# Mutating an antibody Fv against an Ltp-like helix-turn-helix protein

The surface this antibody covered was a patch of short helices and connecting loops, mixing lysines with polar and hydrophobic side chains. It belongs to a putative host cell surface-exposed lipoprotein with an Ltp-like HTH region, from Microlunatus sp. Gsoil 973, and the sequence may be just one domain. All structures and outcomes here were computed from models of the interface, not measured.

Target: MGGMSKKGLIDQLSSPYGEGFDRADAKFAVNHITVNWNHQAALSAESYLEMGGMSESALIDQLHSPYGEQFTLKQARYGAHYAYTHH

Starting Fv: VH: EVQLVESGGGLVQPGGSLRLSCAASGFTFSSYNMNWVRQAPGKGLEWVSYIFDGTDAAYYADSVKGRFTISRDNAKNSLYLQMNSLRAEDTAVYYCARDEEVEYYEYEYEIMDYWGQGTLVTVSS VL: DIVMTQSPLSLPVTPGEPASISCRSSQSLLFGYGSNLLDWYLQKPGQSPQLLIYLASNRASGVPDRFSGSGSGTDFTLKISRVEAEDVGVYYCMQDYNDDTFGQGTRLEIK

Structure prediction before any mutation:
């Protein structure tokens, strides 16, 4: 499985089609676990590059977009650069 | 209560070395990216270095590349700046600052929301 | 390298009057679908910097509504609708488009 952003994990945990937790509880839990979110962004970026070629800027947009992976801008830039230069 | 406390500043000769520390409390340190920012006496702010939350991946300003090394120990809630080959122009108050996540039209960004009190480094013969 | 230029560098203000500080960048700070990567900081005398405005126009937590930010692309403005004595200090804009670069600062003083 590719990486998951903090916001993406909250959404999945609080989705009625996922774990179904109350959103406030999901947010509390995710904000109190230790995760390397930059590494998650790199994993997600690598998954996208395996699907087909993307420019680094397009990859940043996909990782950062609220309709994509929802990483912070710094996480998206780190992950895209890492994956693009280690592809 | 979020706290960031810098230490390790002092007087050092040109060419010398100094190690700064920043002790963090009141938040999950290992989940936040961290910055060093400096301010020469009577001058403006200059960003120095940035380190990601759970990795050794780091960025540096051109003025310090190859001389300064940012690091962190997440078990000790501590951020460090190893400063080698110090020059007079490195004289400044050094602040640590954390990045906080904020949402703007459902996009996620990081901003430097909390700054320590600073520690003074003086490089002089 | 993005150069940040502030104007004026010194701003004496009578208490109760408005103040306006300009910040210009050497290239556009507009990212993606309309996010301007420009923040404003205040450093009060003897204190460390504190965040005032992020992403050009959003007040940070605890910042009074007399502070507002505006602008897009290369031209940005910080306004204080009615200056109070506690607003004295140096105001910095900062770009976060690539590396973090501060303007040279605007010193606001009560005359």
């Amino acid at each position: 499985m590719g990486g998951m952003s903090k916001k993406g994990l909250i959404d999945q945990l609080s989705s009625p089609y996922g774990e179904g937790f109350d959103r406030a509880d999901a947010k509390f839990a995710v904000n109190h676990i230790t995760v390397n979110w930059n590494h998650q962004a790199a994993l997600s970026a690598e998954s996208y590059l395996e699907m087909g070629g993307m420019s680094e800027s397009a990859l940043i947009d996909q990782l950062h977009s609220p309709y994509g992976e929802q990483f912070t801008l710094k996480q998206a830039r780190y992950g895209a650069h890492y994956a693009y230069t280690h592809h | 209560e979020v706290q960031l406390v810098e230490s390790g500043g002092g007087l050092v000769q040109p060419g010398g070395s100094l190690r700064l520390s920043c002790a963090a409390s009141g938040f999950t340190f290992s989940s936040y990216n961290m910055n060093w920012v400096r301010q020469a006496p009577g001058k403006g702010l200059e960003w120095v270095s940035y380190i990601f939350d759970g990795t050794d991946a780091a960025y540096y300003a051109d003025s310090v590349k190859g001389r300064f090394t940012i690091s962190r120990d997440n078990a000790k809630n501590s951020l460090y700046l190893q400063m080698n080959s110090l020059r007079a122009e490195d004289t400044a108050v050094y602040y640590c600052a954390r990045d906080e996540e904020v949402e703007y039209y459902e996009y996620e960004y990081e901003i430097m929301d909390y700054w320590g009190q600073g520690t003074l480094v003086t490089v002089s013969s | 390298d993005i150069v940040m230029t502030q104007s004026p560098l010194s701003l004496p203000v009578t208490p109760g009057e408005p103040a306006s500080i300009s910040c210009r960048s050497s290239q556009s700070l507009l990212f993606g679908y309309g996010s301007n990567l420009l923040d404003w900081y205040l450093q009060k005398p003897g204190q460390s910097p504190q965040l005032l405005i992020y992403l050009a126009s959003n007040r940070a937590s605890g910042v009074p509504d007399r502070f507002s930010g505006s602008g897009s692309g290369t031209d940005f403005t910080l306004k204080i609708s009615r200056v109070e004595a506690e607003d004295v200090g140096v105001y910095y804009c900062m770009q976060d488009y690539n590396d973090d670069t501060f303007g040279q600062g605007t010193r606001l003083e009560i005359k």

H: and L: mark the antibody's heavy and light chains, and residues without a prefix are the target's. Numbering is sequential along each chain. Each variant was built on the running best and compared with it.

## 1. H:Y107F

H:Y107F was predicted to impair binding severely. The tyrosine, in CDR-H3, had rested against target H64, S65 and P66, whereas the phenylalanine variant could not be placed reliably on the target. Only a hydroxyl was removed, and it had no identified hydrogen bond, so the contacts did not explain the size of the loss.

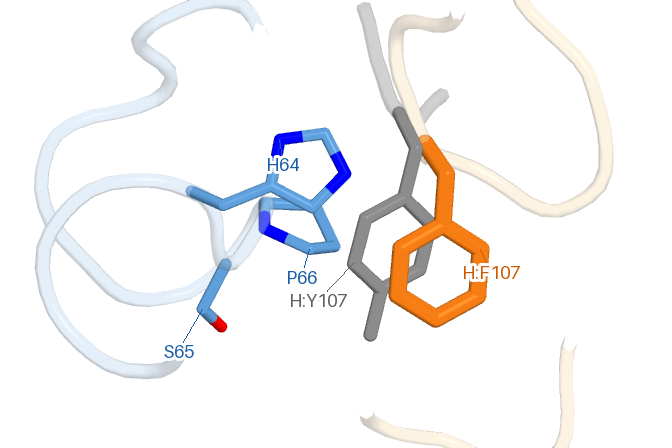
H:Y107F beside target H64, S65 and P66, with the old side chain gray, the new one orange and target residues blue. Throughout, dashed lines are the polar contacts of just the one model drawn; the text follows the consensus of the predictions, so the two can differ.

## 2. H:Y109D

A large drop in binding was predicted for H:Y109D. This CDR-H3 tyrosine had covered target H64 and L73, and with aspartate no dependable binding orientation emerged. A short, charged side chain was probably a poor substitute for a ring lying against a leucine.

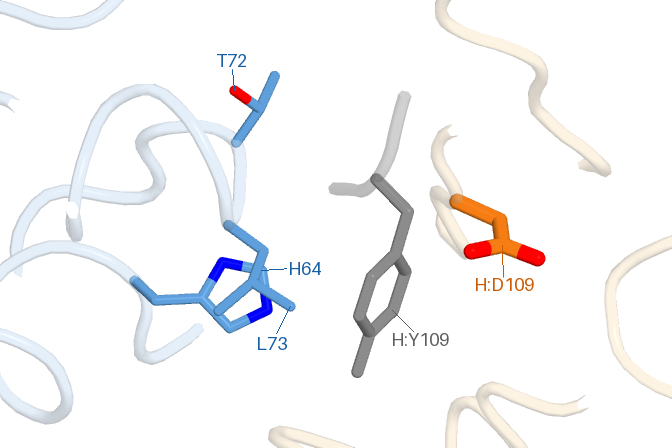
H:Y109D with target H64, T72 and L73.

## 3. H:Y50D

H:Y50D was predicted to leave binding about the same. The CDR-H2 tyrosine had leaned on target K74, while the aspartate made no lasting contact, despite its complementary charge. That packing appeared dispensable, but the starting design remained the running best.

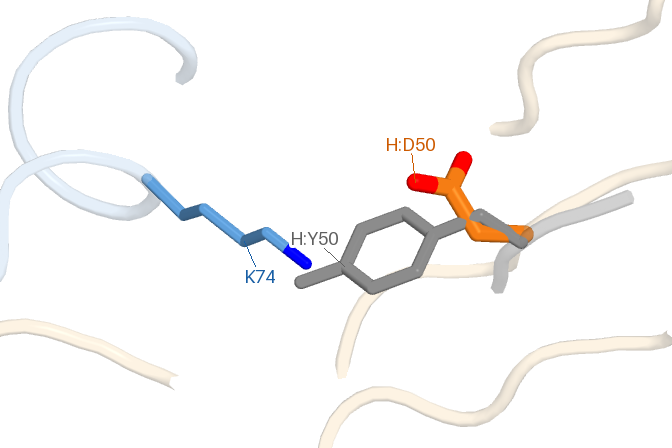
H:Y50D near target K74.

## 4. H:E108I

H:E108I was predicted to improve binding and became the running best. The CDR-H3 glutamate had packed against target K7 and T72 and formed a salt bridge with K7. Isoleucine kept the packing and a main-chain hydrogen bond with L73, and its backbone added a hydrogen bond to H64.

The salt bridge went, as did H:E103's bridge to K7, H:E106's backbone bond to K7 and H:E101's packing on K6. Exposed charge pairs often yield little because water competes for them, so a hydrophobic fit against threonine and the lysine's carbon chain may have been worth more.

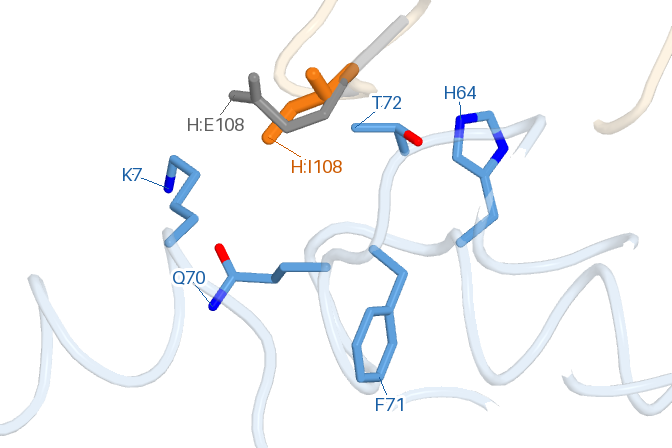
H:E108I among target K7, H64, Q70, F71 and T72.

## 5. H:A57V/H:I108Y

Together, H:A57V/H:I108Y were predicted to diminish binding. In CDR-H2, valine touched target Y78 just as alanine had. Tyrosine retained the isoleucine's contacts and added a hydrogen bond to K7. Extra bulk at either site may have fitted less well, but the contacts showed no clear cause.

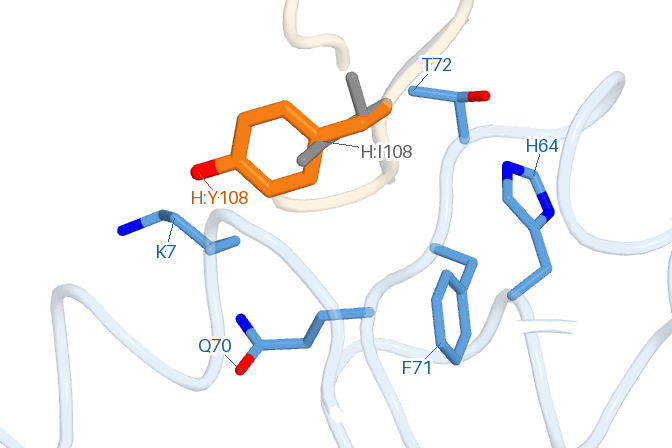
H:I108Y with target K7, H64, Q70, F71 and T72.

## 6. H:E106G/L:D100E

The pair H:E106G/L:D100E was predicted to boost binding, and both mutations were carried forward. In CDR-H3, glycine only grazed target P66, where glutamate had packed. In CDR-L3, the aspartate had made no persistent contact, but glutamate, one methylene longer, reached K74 and formed a salt bridge. That bridge was a plausible source of the gain, although glycine could also have relaxed the loop, and neither mutation was tested alone.

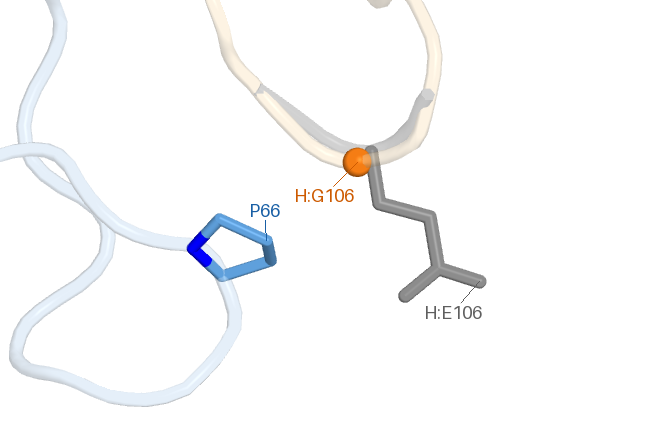
H:E106G next to target P66.

## 7. H:D99E

H:D99E was predicted to improve binding, giving a new running best. The aspartate near the base of CDR-H3 already formed a salt bridge with target K74. Glutamate preserved it and also packed against the lysine, suggesting that the extra length allowed a closer fit with the same charge.

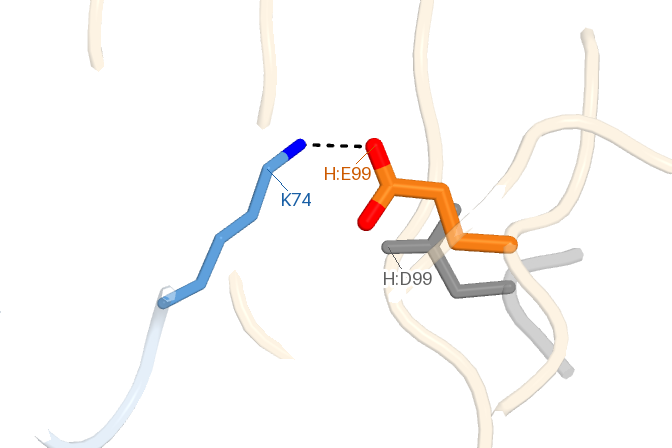
H:D99E with target K74.

## 8. H:S31N

Predicted binding was essentially unchanged by H:S31N. The CDR-H1 serine had no stable contact, and asparagine made a hydrogen bond to the backbone of target N31. The new bond may have done little more than replace one with water. The mutation was not adopted in this round.

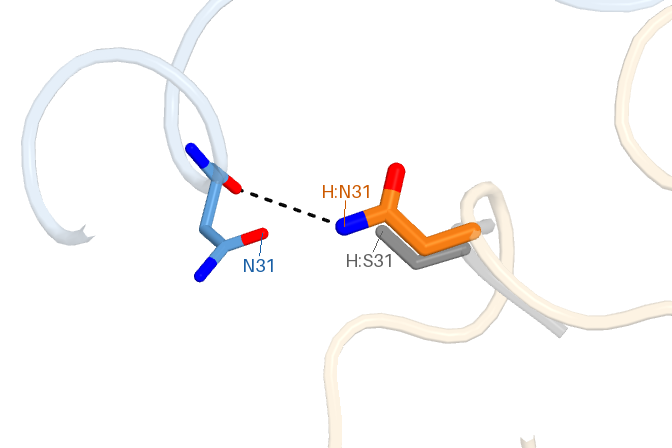
H:S31N and target N31.

## 9. H:E101L

H:E101L made no appreciable difference to predicted binding and was not kept. Glutamate and leucine both lay against target T72, so this CDR-H3 position seemed to accept either a charged or a hydrophobic side chain of similar size.

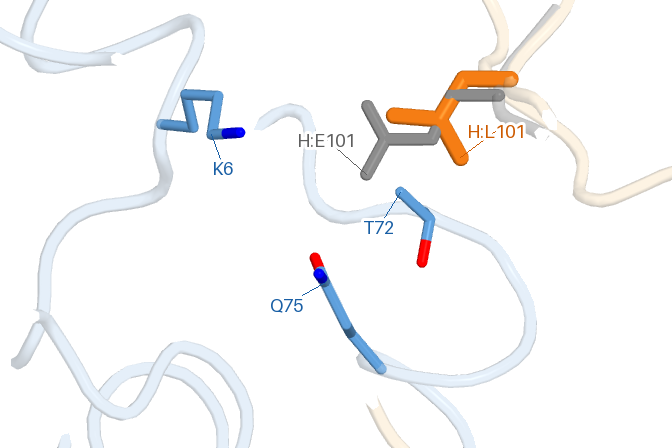
H:E101L with target K6, T72 and Q75.

## 10. H:F52S/H:E99W/L:F31L

The combination H:F52S/H:E99W/L:F31L was predicted to diminish binding sharply. In CDR-H2, phenylalanine had spanned target N38, K74 and Y78, while serine offered only a hydrogen bond to N38. Tryptophan still touched K74 but could not form the salt bridge. In CDR-L1, leucine scarcely reached L73, where phenylalanine had covered both L73 and H64.

H:E110 also lost its bond to the K74 backbone, and L:L37 lost contact with L73. New hydrogen bonds from H:D56 to N36 and N38, and packing of L:Y33 on H64, evidently did not compensate. Any of the three mutations could have contributed.

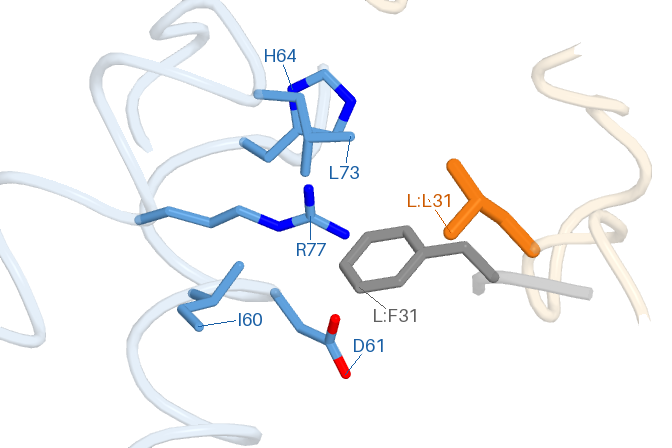
L:F31L with target I60, D61, H64, L73 and R77.

## 11. H:Y107R

H:Y107R was predicted to impair binding. Arginine maintained the tyrosine's contacts with target H64, S65 and P66 and added a salt bridge to D61. Its flexible, charged side chain may have matched this surface less well. Since phenylalanine had also fared badly, the site seemed to favor tyrosine specifically, with a ring alone being insufficient.

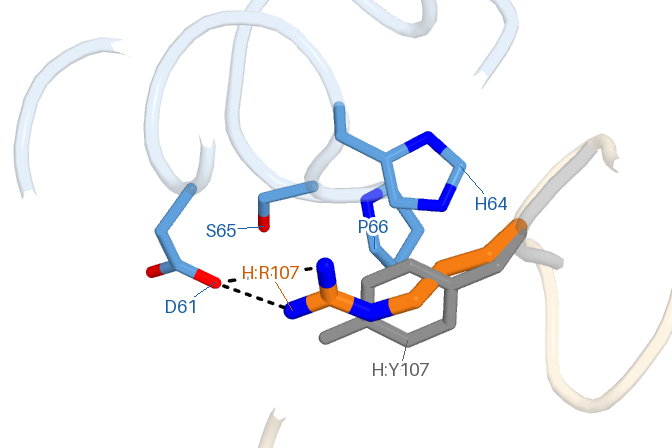
H:Y107R with target D61, H64, S65 and P66.

## 12. H:I108V/L:F31R

Binding was predicted to diminish with H:I108V/L:F31R. Valine kept T72 packing and made backbone bonds with H64 and L73, but no longer packed against target K7. Arginine stayed on L73, gave up the phenylalanine's H64 contact and bridged to D61, while bringing its positive charge close to R77. Elsewhere, H:E103 regained its K7 salt bridge and L:L37 lost contact with L73. Reduced packing and charge repulsion were both possible causes.

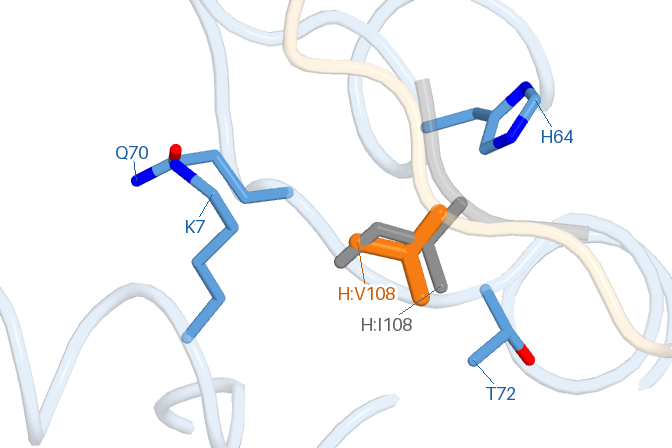
H:I108V with target K7, H64, Q70 and T72.

## 13. H:Y105F

H:Y105F was predicted to have little effect on binding. Both rings merely brushed target P66, so the hydroxyl probably mattered little at this peripheral CDR-H3 position. A hydrogen bond from H:D53 to N38 appeared without evident benefit, and the running best stayed as it was.

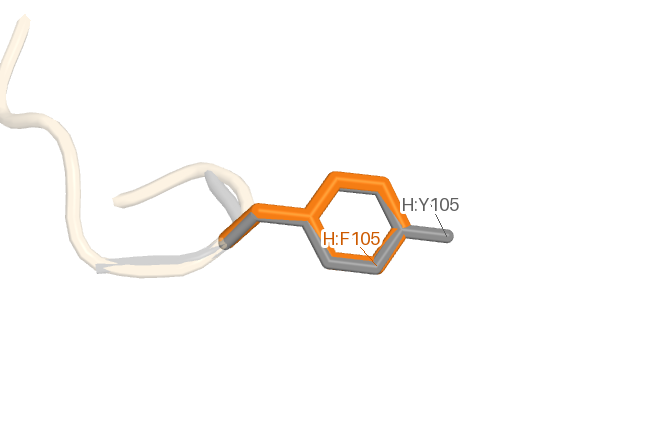
H:Y105F, with no target residue near enough to be drawn.

## 14. H:G106R/H:I108V

H:G106R/H:I108V was predicted to impair binding. Arginine packed against target P66 more than glycine had, but placed a positive charge near K7. Valine again lost the K7 packing while holding on to T72 and the L73 backbone bond. The H:D53 bond to N38 appeared here too. Both valine variants were consistent with a preference for isoleucine's extra carbon, although each also introduced an arginine near a like charge.

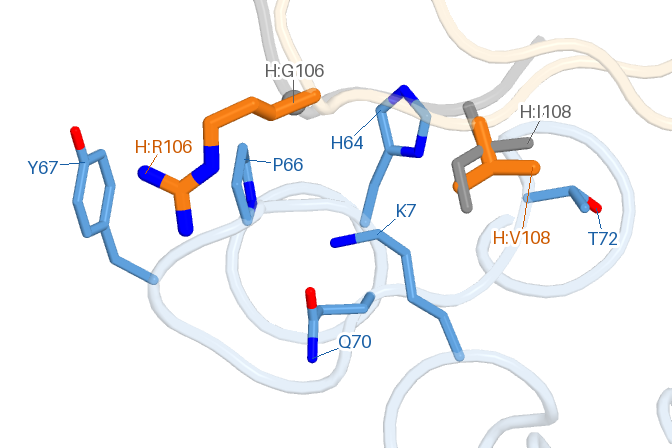
H:I108V and H:G106R with target K7, H64, P66, Y67, Q70 and T72.

## 15. H:Y107N/H:I108P/H:E110Y

A steep loss of binding was predicted for H:Y107N/H:I108P/H:E110Y, and its position on the target was uncertain. Asparagine removed the ring that had covered target H64, S65 and P66. Proline, which has no backbone NH, replaced a residue engaged in main-chain hydrogen bonding with L73. Tyrosine replaced a glutamate that had packed on T72 and K74 and hydrogen-bonded to T72 and the K74 backbone. The individual costs of these CDR-H3 mutations could not be separated.

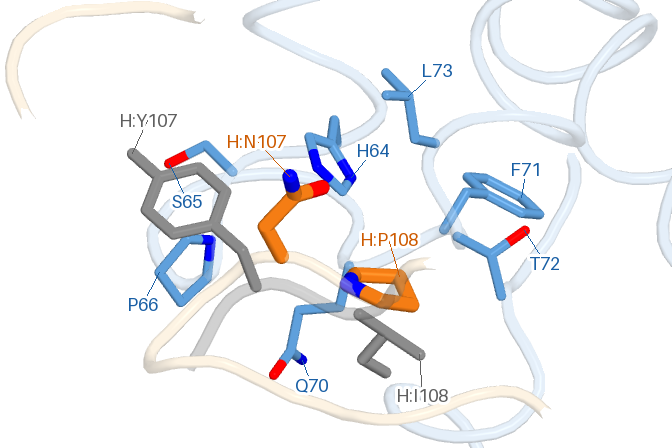
H:I108P and H:Y107N laid onto the earlier design's pose, with target H64, S65, P66, Q70, F71, T72 and L73.

## 16. H:S31N/H:G54Q/H:D113A

H:S31N/H:G54Q/H:D113A was predicted to boost binding, and all three entered the running best. Asparagine again bonded to the backbone of target N31. In CDR-H2, glutamine packed against N36, in place of the glycine's backbone hydrogen bond to it. Neither aspartate nor alanine at H:113, in CDR-H3, made a sustained target contact.

Because H:S31N alone had been neutral, the gain probably involved the added N36 packing, an indirect effect of H:D113A on the loop, or the mutations acting together.

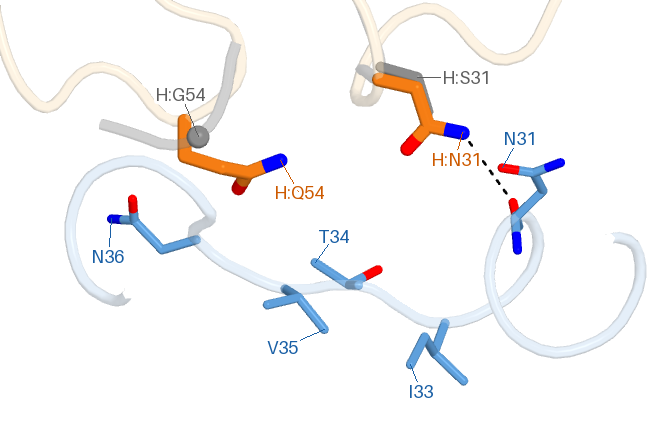
H:G54Q and H:S31N along target N31, I33, T34, V35 and N36.

## 17. H:Y50R/H:G106Y

The double mutation H:Y50R/H:G106Y was predicted to diminish binding. Arginine packed on target K74 as tyrosine had, but set two positive charges side by side. The new tyrosine at H:106 made fuller contact with P66 than glycine, and L:D96 gained a salt bridge to K74. As aspartate had been tolerated at H:50, repulsion was a reasonable suspect, though losing glycine's flexibility could also have hurt.

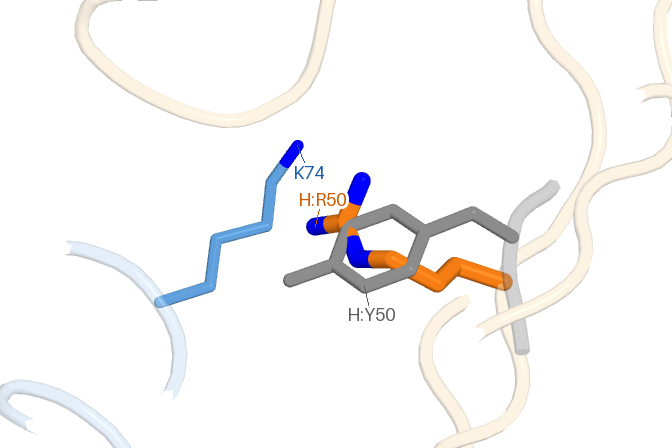
H:Y50R beside target K74.

## What this target wants from a binder

The best design overall was variant 16, carrying H:S31N/H:G54Q/H:D99E/H:E106G/H:E108I/H:D113A/L:D100E. It was predicted to bind far better than the start, with a confidently modelled interface.

Final Fv: VH: EVQLVESGGGLVQPGGSLRLSCAASGFTFSNYNMNWVRQAPGKGLEWVSYIFDQTDAAYYADSVKGRFTISRDNAKNSLYLQMNSLRAEDTAVYYCAREEEVEYYGYIYEIMAYWGQGTLVTVSS VL: DIVMTQSPLSLPVTPGEPASISCRSSQSLLFGYGSNLLDWYLQKPGQSPQLLIYLASNRASGVPDRFSGSGSGTDFTLKISRVEAEDVGVYYCMQDYNDETFGQGTRLEIK

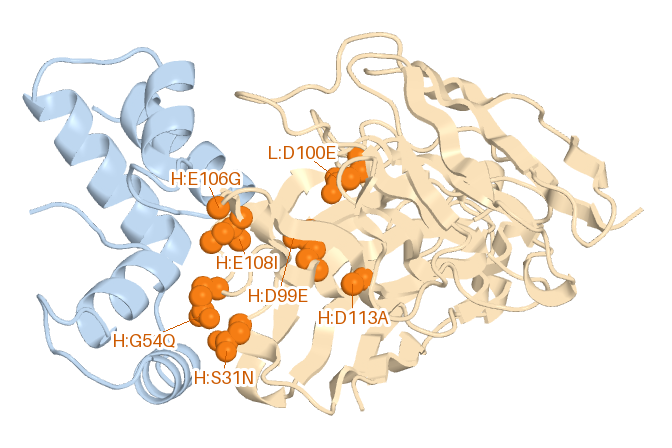
The final complex, with the target pale blue, the antibody pale orange and side chains that differ from the start as orange spheres.

The predictions favored a CDR-H3 core fitted closely to target H64–P66 and T72–K74. That meant tyrosines at H:107 and H:109, and isoleucine at H:108, packing against K7 and T72 while its backbone paired with L73. H:E110 added hydrogen bonds to T72 and the K74 backbone, though it was never mutated alone.

Around K74, the models favored acidic side chains with enough reach: glutamate at H:99 and, less certainly, at L:100. The best design also kept phenylalanines at H:52, against N38, K74 and Y78, and at L:31, against L73, with a backbone bond from L:Y97 to R77. H:50, H:101 and H:105 each tolerated a substitution.

The predictions argued against replacing the core tyrosines, stripping several packing side chains at once, or putting proline at H:108. Every variant with an arginine near K7, K74 or R77 also fared worse, although each carried a second mutation. An added salt bridge or hydrogen bond was no guarantee of better predicted binding, and it tended to help when the surrounding packing was preserved.